# A minibinder for the RelE toxin, mutation by mutation

The surface we set out to look at belonged to RelE, an addiction module toxin from Pandoraea. Its N-terminus and a loop bearing two phenylalanines offered a hydrophobic patch, next to a helix rich in charged side chains. A 68-residue minibinder covered this surface with its first and third helices.

Target sequence: MNYRRIQWTVEAAGERKRILRDIAERDGNAVRRLNQLFRKSVDRLEIFPEFGPQGDIPGTRHLTVHKNYRVIYKVEEEYVEVLAVHHVRRQDIPMS

Starting binder: DDERERAFRYLGRKTKSPSAKRTIRRVLRLLRRKKTASEDEKRRLHERLKKLAYELMALLKEEDAREQ

The predicted pose of the binder on its target:
């Protein structure tokens, strides 16, 4: 069981920033809570890179960080790379 | 090695699950013991660490489900 640092692509980091900015206009406390959820969920990948199930695109995995948001990532030899942050529709609550 | 232990300590501070905290303490104890273990003992510790890690992952998934 090996440690891997978390690395965000410019695209994924930008998407996270846009999401937080949009929420900040409505509720600053929601921004803090969501940022904490991103960190809590994604930081687990440092130890458990296979925490999220495999995605549809070969070599990728996904991790729900909030009922409305999911990260897409891949596991490399020395790091975990977060590739995207996607908005999940509310009616698409995970079946499992 | 030191990064791995720091990551486990971080997980322990963030989880609210007493069971996960206990499992993390056991993981940290075994990781420290592995540093000075013989090759035979390292293999046995590796298997024990794998089981604890799987248990911890399950506990963290259960915690997430309750918070959702």
């Amino acid at each position: 069981m090996n440690y891997r640092r978390i690395q965000w692509t410019v695209e994924a980091a930008g998407e996270r920033k846009r999401i937080l900015r949009d929420i900040a206009e409505r509720d600053g406390n929601a921004v803090r809570r969501l940022n904490q959820l991103f960190r809590k969920s994604v930081d687990r990948l440092e130890i458990f890179p296979e925490f999220g199930p495999q995605g549809d695109i070969p070599g990728t995995r996904h991790l729900t960080v909030h009922k409305n948001y999911r990260v897409i990532y891949k596991v490399e030899e020395e790091y975990v790379e977060v590739l995207a942050v996607h908005h999940v529709r509310r009616q698409d609550i995970p079946m499992s | 090695d030191d990064e791995r232990e720091r990551a486990f300590r971080y997980l322990g501070r963030k989880t609210k699950s007493p069971s996960a905290k206990r499992t993390i303490r056991r993981v940290l104890r075994l990781l420290r013991r592995k540093k000075t273990a013989s090759e035979d003992e390292k293999r046995r510790l590796h298997e024990r660490l794998k089981k604890l890690a799987y248990e911890l992952m399950a506990l963290l998934k259960e915690e997430d489900a309750r918070e959702q």

At the outset, the binder's first helix lay over target Met1, Tyr3, Asp43, Arg44 and Ile47. Its third helix covered target Phe48 and Phe51, then presented acidic residues to target Lys40 and Arg44. Each variant was made from the best design so far, the current lead, and compared with it. All structures and outcomes were computed rather than measured, and real binding may differ.

## 1. p.Leu60Phe

The p.Leu60Phe variant's affinity was estimated to be higher than that of the starting design. In the third helix, binder Phe60 lay against target Arg44, Phe48 and Phe51, as the leucine had, and its broad ring probably fitted these flat neighbours better. Elsewhere, binder Leu49 reached target Met1, and binder Glu63 gained a salt bridge to target Arg44. This variant became the current lead.

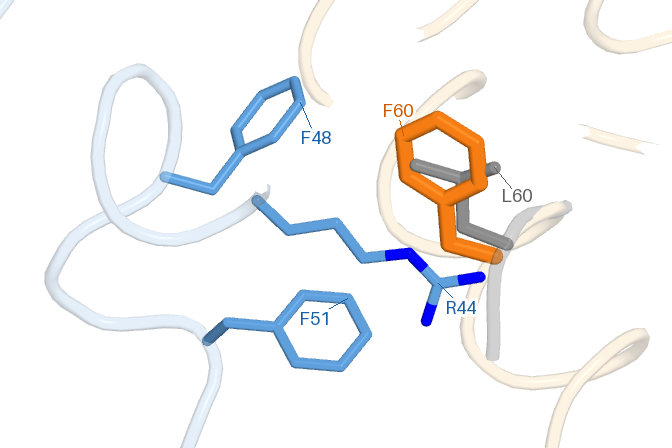
The p.Leu60Phe mutation beside target Arg44, Phe48 and Phe51, with the old side chain gray, the new one orange and target residues blue. In every panel, a dashed line is a polar contact in that particular model; a bond that most other predictions lack is treated as absent in the text.

## 2. p.Ala53Ile/p.Phe60Asp

As a variant of the current lead, p.Ala53Ile/p.Phe60Asp was predicted to be a far weaker binder. Both original residues had touched target Phe48, and the variant could not be placed reliably. Aspartate may have put a charge among aromatic rings, or isoleucine may have crowded them; the effects could not be separated.

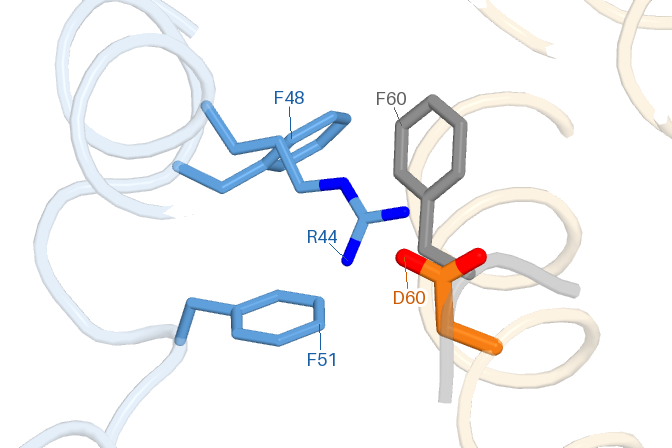
The p.Phe60Asp mutation overlaid on the earlier pose, with target Arg44, Phe48 and Phe51.

## 3. p.Glu67Asn

After p.Glu67Asn, the binder was expected to lose affinity relative to the current lead. Near the end of the third helix, binder Glu67 had formed a salt bridge with target Lys40. The shorter, neutral asparagine only grazed that lysine, suggesting that the charge pair had been useful.

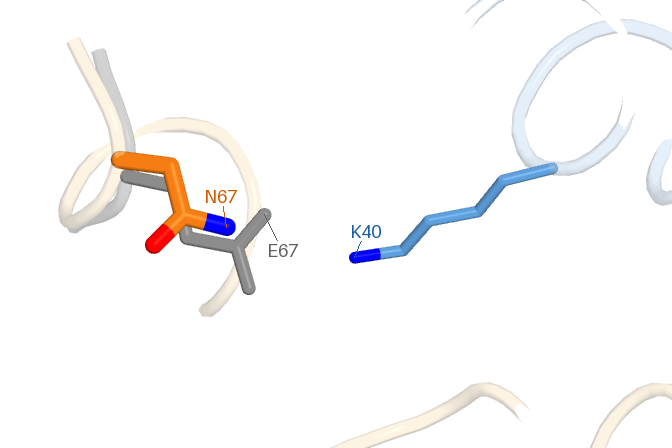
The p.Glu67Asn mutation beside target Lys40.

## 4. p.Glu63Lys/p.Asp64Ile

We compared p.Glu63Lys/p.Asp64Ile with the current lead, and its predicted binding was far worse. Binder Glu63 had paired with target Lys40 and Arg44, and binder Asp64 with that same arginine. No dependable binding arrangement emerged, plausibly because both acids were gone and a positive charge had been added opposite a positive patch.

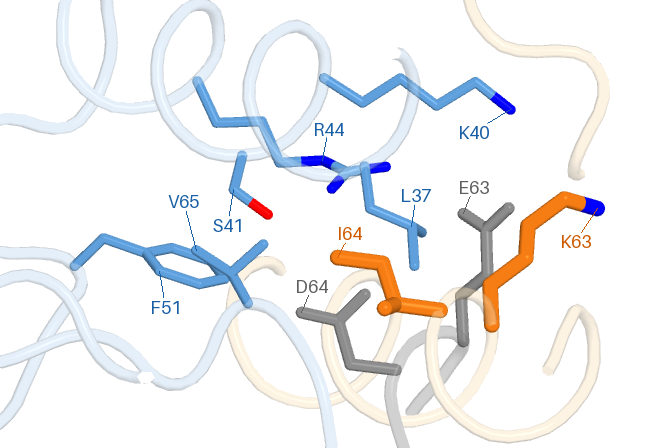
The p.Glu63Lys/p.Asp64Ile mutations among target residues including Lys40, Arg44 and Phe51.

## 5. p.Leu31Phe/p.Glu67Arg

The affinity of p.Leu31Phe/p.Glu67Arg was estimated to be far below that of the current lead. Binder Leu31, in the second helix, had made no consistent target contact, while the arginine replaced an acidic partner of target Lys40. The variant's position was uncertain. Repulsion was one likely cause, but the phenylalanine might also have disturbed the binder's fold.

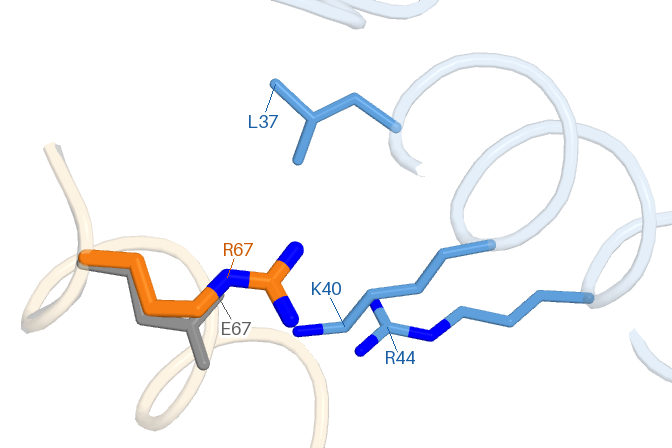
The p.Glu67Arg mutation overlaid on the earlier pose, with target Leu37, Lys40 and Arg44.

## 6. p.Glu3Thr

The p.Glu3Thr variant was modelled as a much weaker binder than the current lead. Binder Glu3, early in the first helix, had rested against target Tyr3; with threonine, the complex could not be modelled with confidence. A short, beta-branched residue may have suited the helix or the ring poorly, although this contact hardly explained so large a loss.

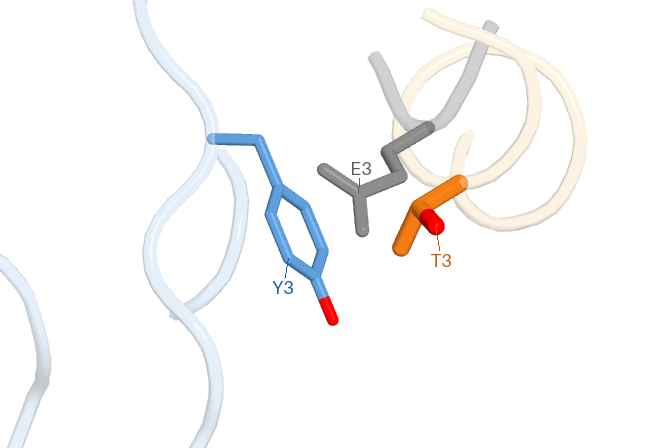
The p.Glu3Thr mutation beside target Tyr3.

## 7. p.Glu67Lys

After p.Glu67Lys, the binder showed a predicted loss in affinity against the current lead. The salt bridge to target Lys40 gave way to two positive charges close together. Like the asparagine result, this pointed to a preference for an acid at binder position 67.

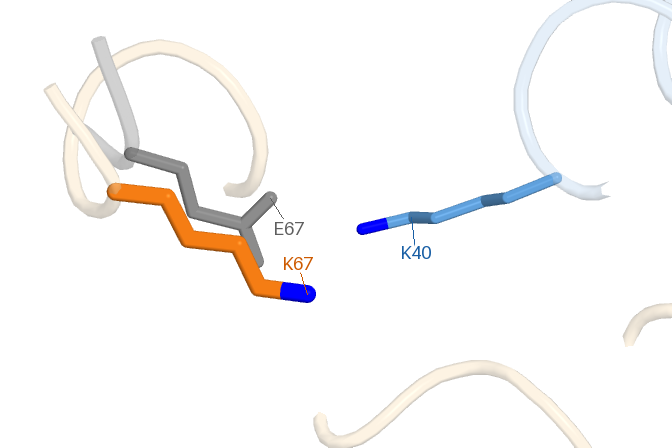
The p.Glu67Lys mutation beside target Lys40.

## 8. p.Arg4Leu/p.Leu56Ile

Set against the current lead, p.Arg4Leu/p.Leu56Ile had better computed binding. Binder Arg4 had hydrogen-bonded to the backbone of target Met1, whereas leucine nestled among target Met1, Tyr3 and Ile47. In the third helix, binder Ile56 kept its predecessor's contact with target Phe48. The new hydrophobic packing offered a plausible explanation, but neither mutation was tested alone. Both were carried forward.

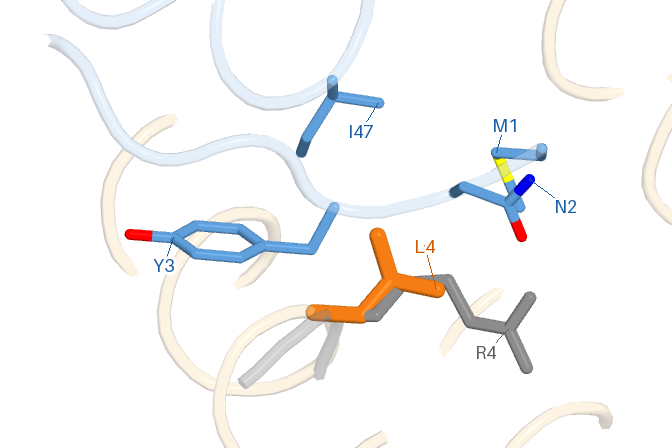
The p.Arg4Leu mutation with target Met1, Asn2, Tyr3 and Ile47.

## 9. p.Ala53Asp

The p.Ala53Asp variant's estimated affinity was far lower than the current lead's. Binder Ala53 had only brushed target Met1 and Phe48, yet aspartate left no trustworthy model of the complex. A carboxylate so near those nonpolar side chains would probably have shed water without gaining a partner.

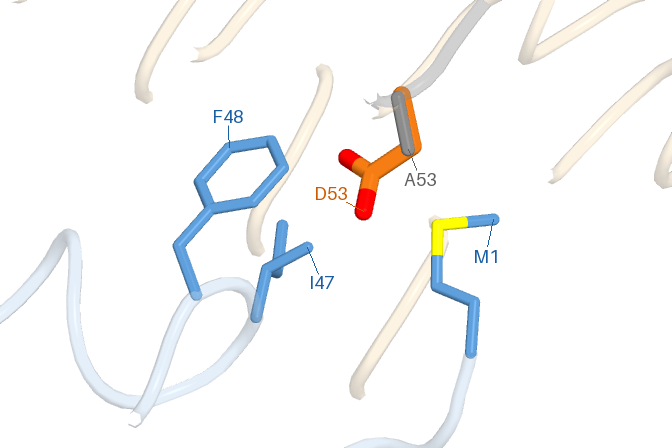
The p.Ala53Asp mutation overlaid on the earlier pose, with target Met1, Ile47 and Phe48.

## 10. p.Asp64Ala

As a variant of the current lead, p.Asp64Ala was predicted to bind far more weakly. Alanine could not supply the salt bridge from binder Asp64 to target Arg44, and the binder's placement became unreliable. This time the acid had been removed alone, which suggested that it was an anchor.

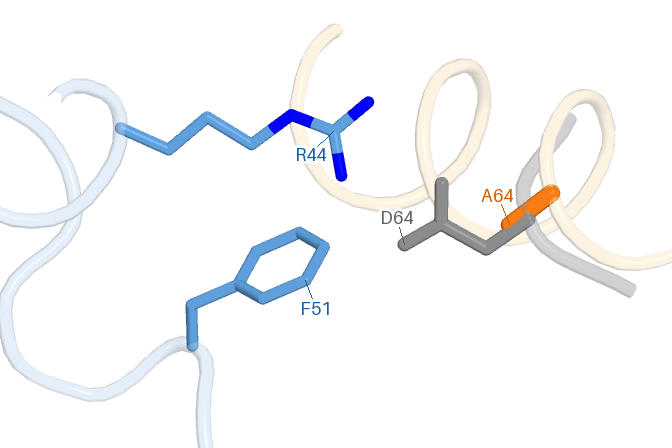
The p.Asp64Ala mutation overlaid on the earlier pose, with target Arg44 and Phe51.

## 11. p.Ala7Leu

With p.Ala7Leu came a large predicted loss in affinity relative to the current lead. Binder Leu7 retained the alanine's contacts with target Tyr3 and Ile47 and added target Glu46, but binder Leu4 lost touch with target Ile47. The bulkier residue seemed to act as a wedge where a methyl group had allowed a close fit.

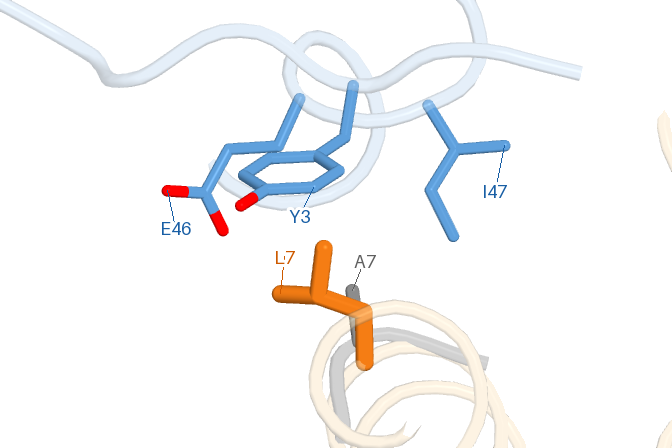
The p.Ala7Leu mutation with target Tyr3, Glu46 and Ile47.

## 12. p.Leu11Val/p.Leu49Ser

When p.Leu11Val/p.Leu49Ser was compared with the current lead, its modelled binding was about equivalent. Binder Val11 still lay against target Arg44 and Ile47. Binder Ser49 largely gave up the contact with target Met1, while binder Ala53 settled onto target Phe48. These changes may have been minor or offset each other, and neither mutation was kept.

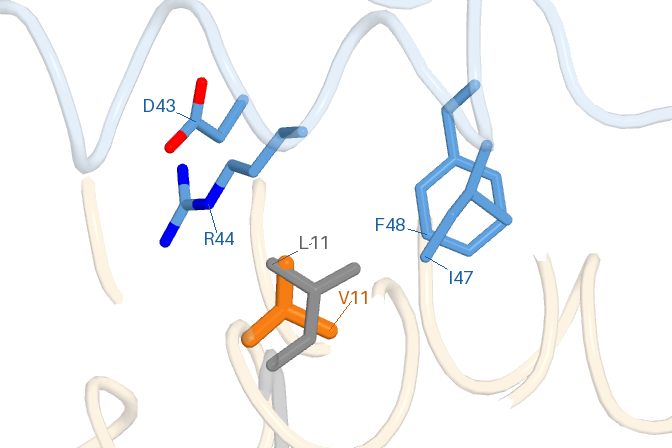
The p.Leu11Val mutation with target Asp43, Arg44, Ile47 and Phe48.

## 13. p.Leu4Tyr

The affinity of p.Leu4Tyr was estimated to be lower than that of the current lead. Binder Tyr4 still touched target Tyr3 and Ile47, but both this position and binder Phe8 lost contact with target Met1. The large, rigid ring apparently fitted the target's N-terminus less well than leucine.

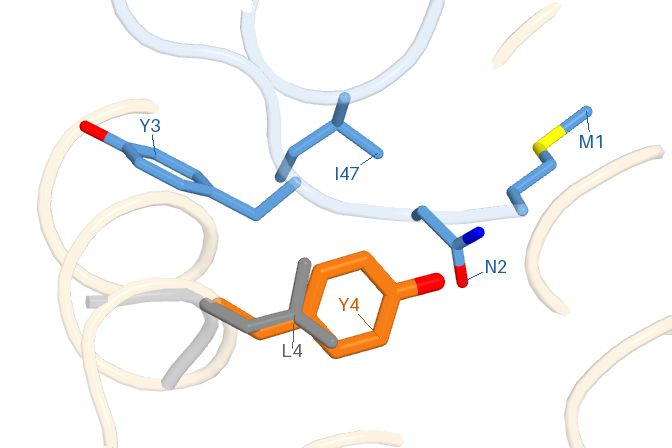
The p.Leu4Tyr mutation with target Met1, Asn2, Tyr3 and Ile47.

## 14. p.Glu63Leu

The p.Glu63Leu variant was predicted to be a far weaker binder than the current lead. In that lead, binder Glu63 made only glancing contact with target Lys40 and Arg44, yet the leucine variant found no convincing position. Direct contacts did not explain the size of the loss, although longer-range attraction to the basic patch might have mattered.

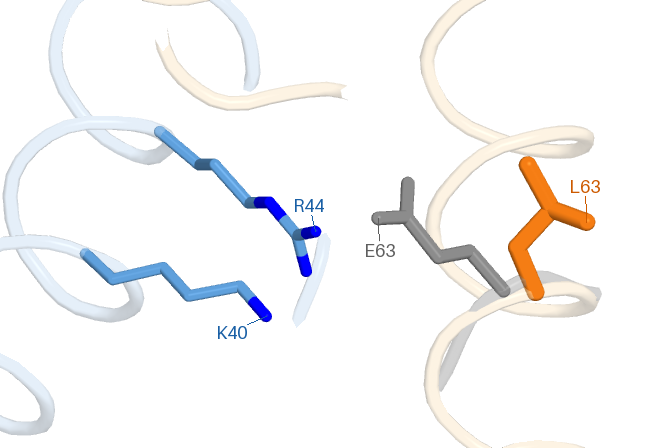
The p.Glu63Leu mutation overlaid on the earlier pose, with target Lys40 and Arg44.

## 15. p.Tyr10Lys

After p.Tyr10Lys, the binder showed a large predicted gain in affinity over the current lead. In the first helix, binder Tyr10 had touched and hydrogen-bonded to target Asp43. Lysine kept the packing and traded the hydrogen bond for a salt bridge to target Glu46. Binder Lys14 now paired with target Asp43 and leaned on target Lys40, while binder Leu11 also reached target Asp43. Matching the target's acids with positive charges probably drove the gain, and this variant became the current lead.

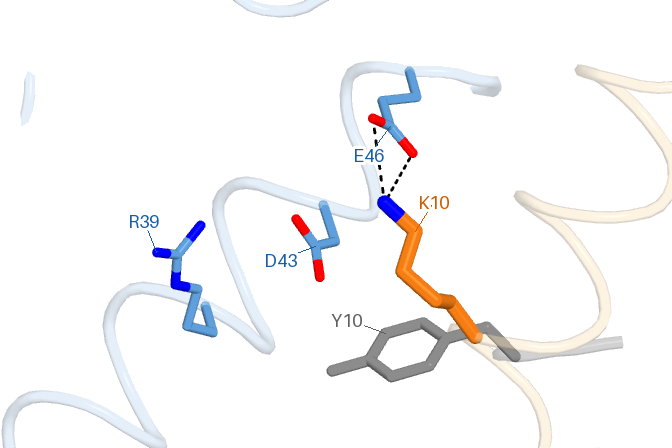
The p.Tyr10Lys mutation with target Arg39, Asp43 and Glu46.

## 16. p.Glu3Lys

Against the current lead, the computed binding of p.Glu3Lys was about the same. Binder Lys3 rested on target Tyr3 as glutamate had, despite the opposite charge. Together with the threonine result, this suggested that a long, helix-friendly side chain mattered more than its charge. The mutation was not kept.

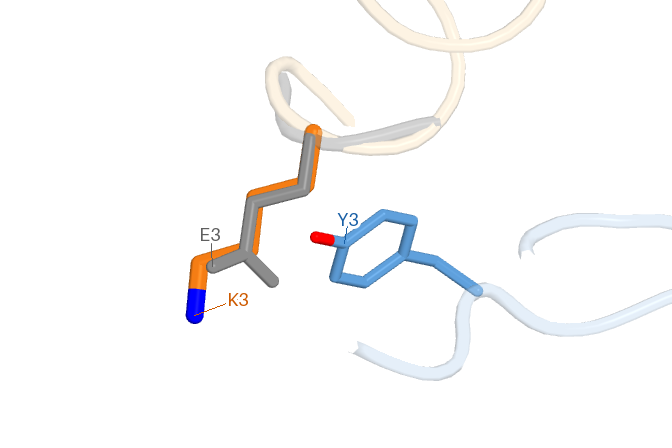
The p.Glu3Lys mutation beside target Tyr3.

## 17. p.Leu11Arg/p.Asp64Glu

The p.Leu11Arg/p.Asp64Glu variant's affinity was estimated to be far lower than the current lead's. Binder Leu11 had fitted against target Asp43, Arg44 and Ile47, and binder Asp64 had paired with target Arg44. The new contacts could not be established. Arginine may have repelled target Arg44, or the longer glutamate may have misaligned the salt bridge; either or both could have been responsible.

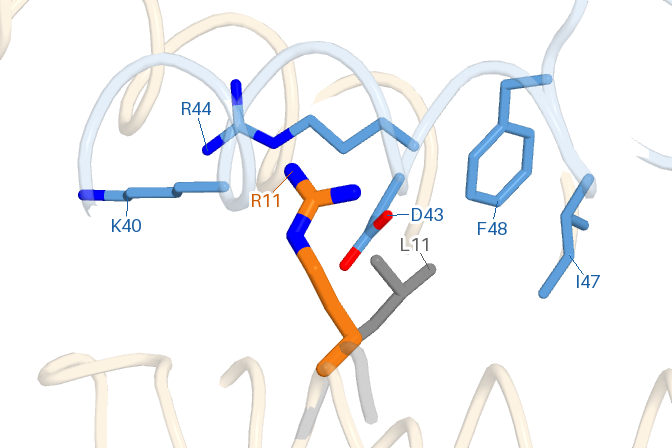
The p.Leu11Arg mutation overlaid on the earlier pose, with target Lys40, Asp43, Arg44, Ile47 and Phe48.

## What this target wanted from a binder

The best design was variant 15, carrying p.Arg4Leu/p.Tyr10Lys/p.Leu56Ile/p.Leu60Phe. It was predicted to bind far better than the starting design, with a confidently modelled interface.

Final binder: DDELERAFRKLGRKTKSPSAKRTIRRVLRLLRRKKTASEDEKRRLHERLKKLAYEIMALFKEEDAREQ

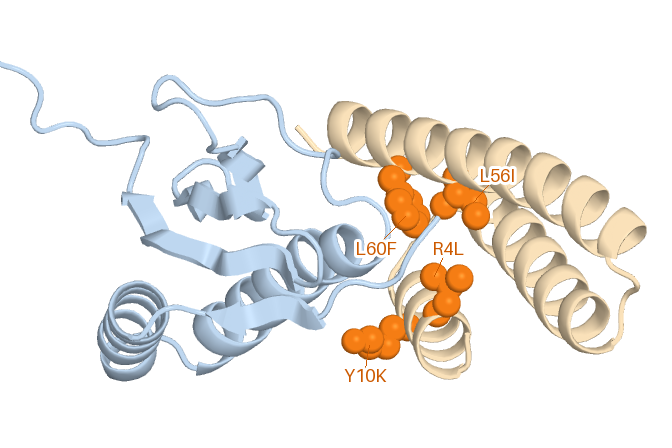
The final complex, with the target pale blue, the binder pale orange and side chains that differ from the start as orange spheres.

The predictions favored a hydrophobic centre flanked by complementary charges. On the binder's first helix, Leu4, a small Ala7, Phe8 and Leu11 together covered target Met1, Tyr3 and Ile47, with either glutamate or lysine at binder position 3. On its third helix, Ala53, Ile56, Met57, Lys61 and an aromatic Phe60 covered target Phe48 and Phe51. Around that centre, the models favored binder lysines at 10 and 14 facing target Glu46 and Asp43, and binder acids at 63, 64 and 67 facing target Lys40 and Arg44.

The predictions argued against neutralizing or reversing those binder acids, and against threonine at 3, tyrosine at 4, leucine at 7 or aspartate at 53. Charges at binder positions 11 and 60 also looked risky, although each was tried only alongside another mutation.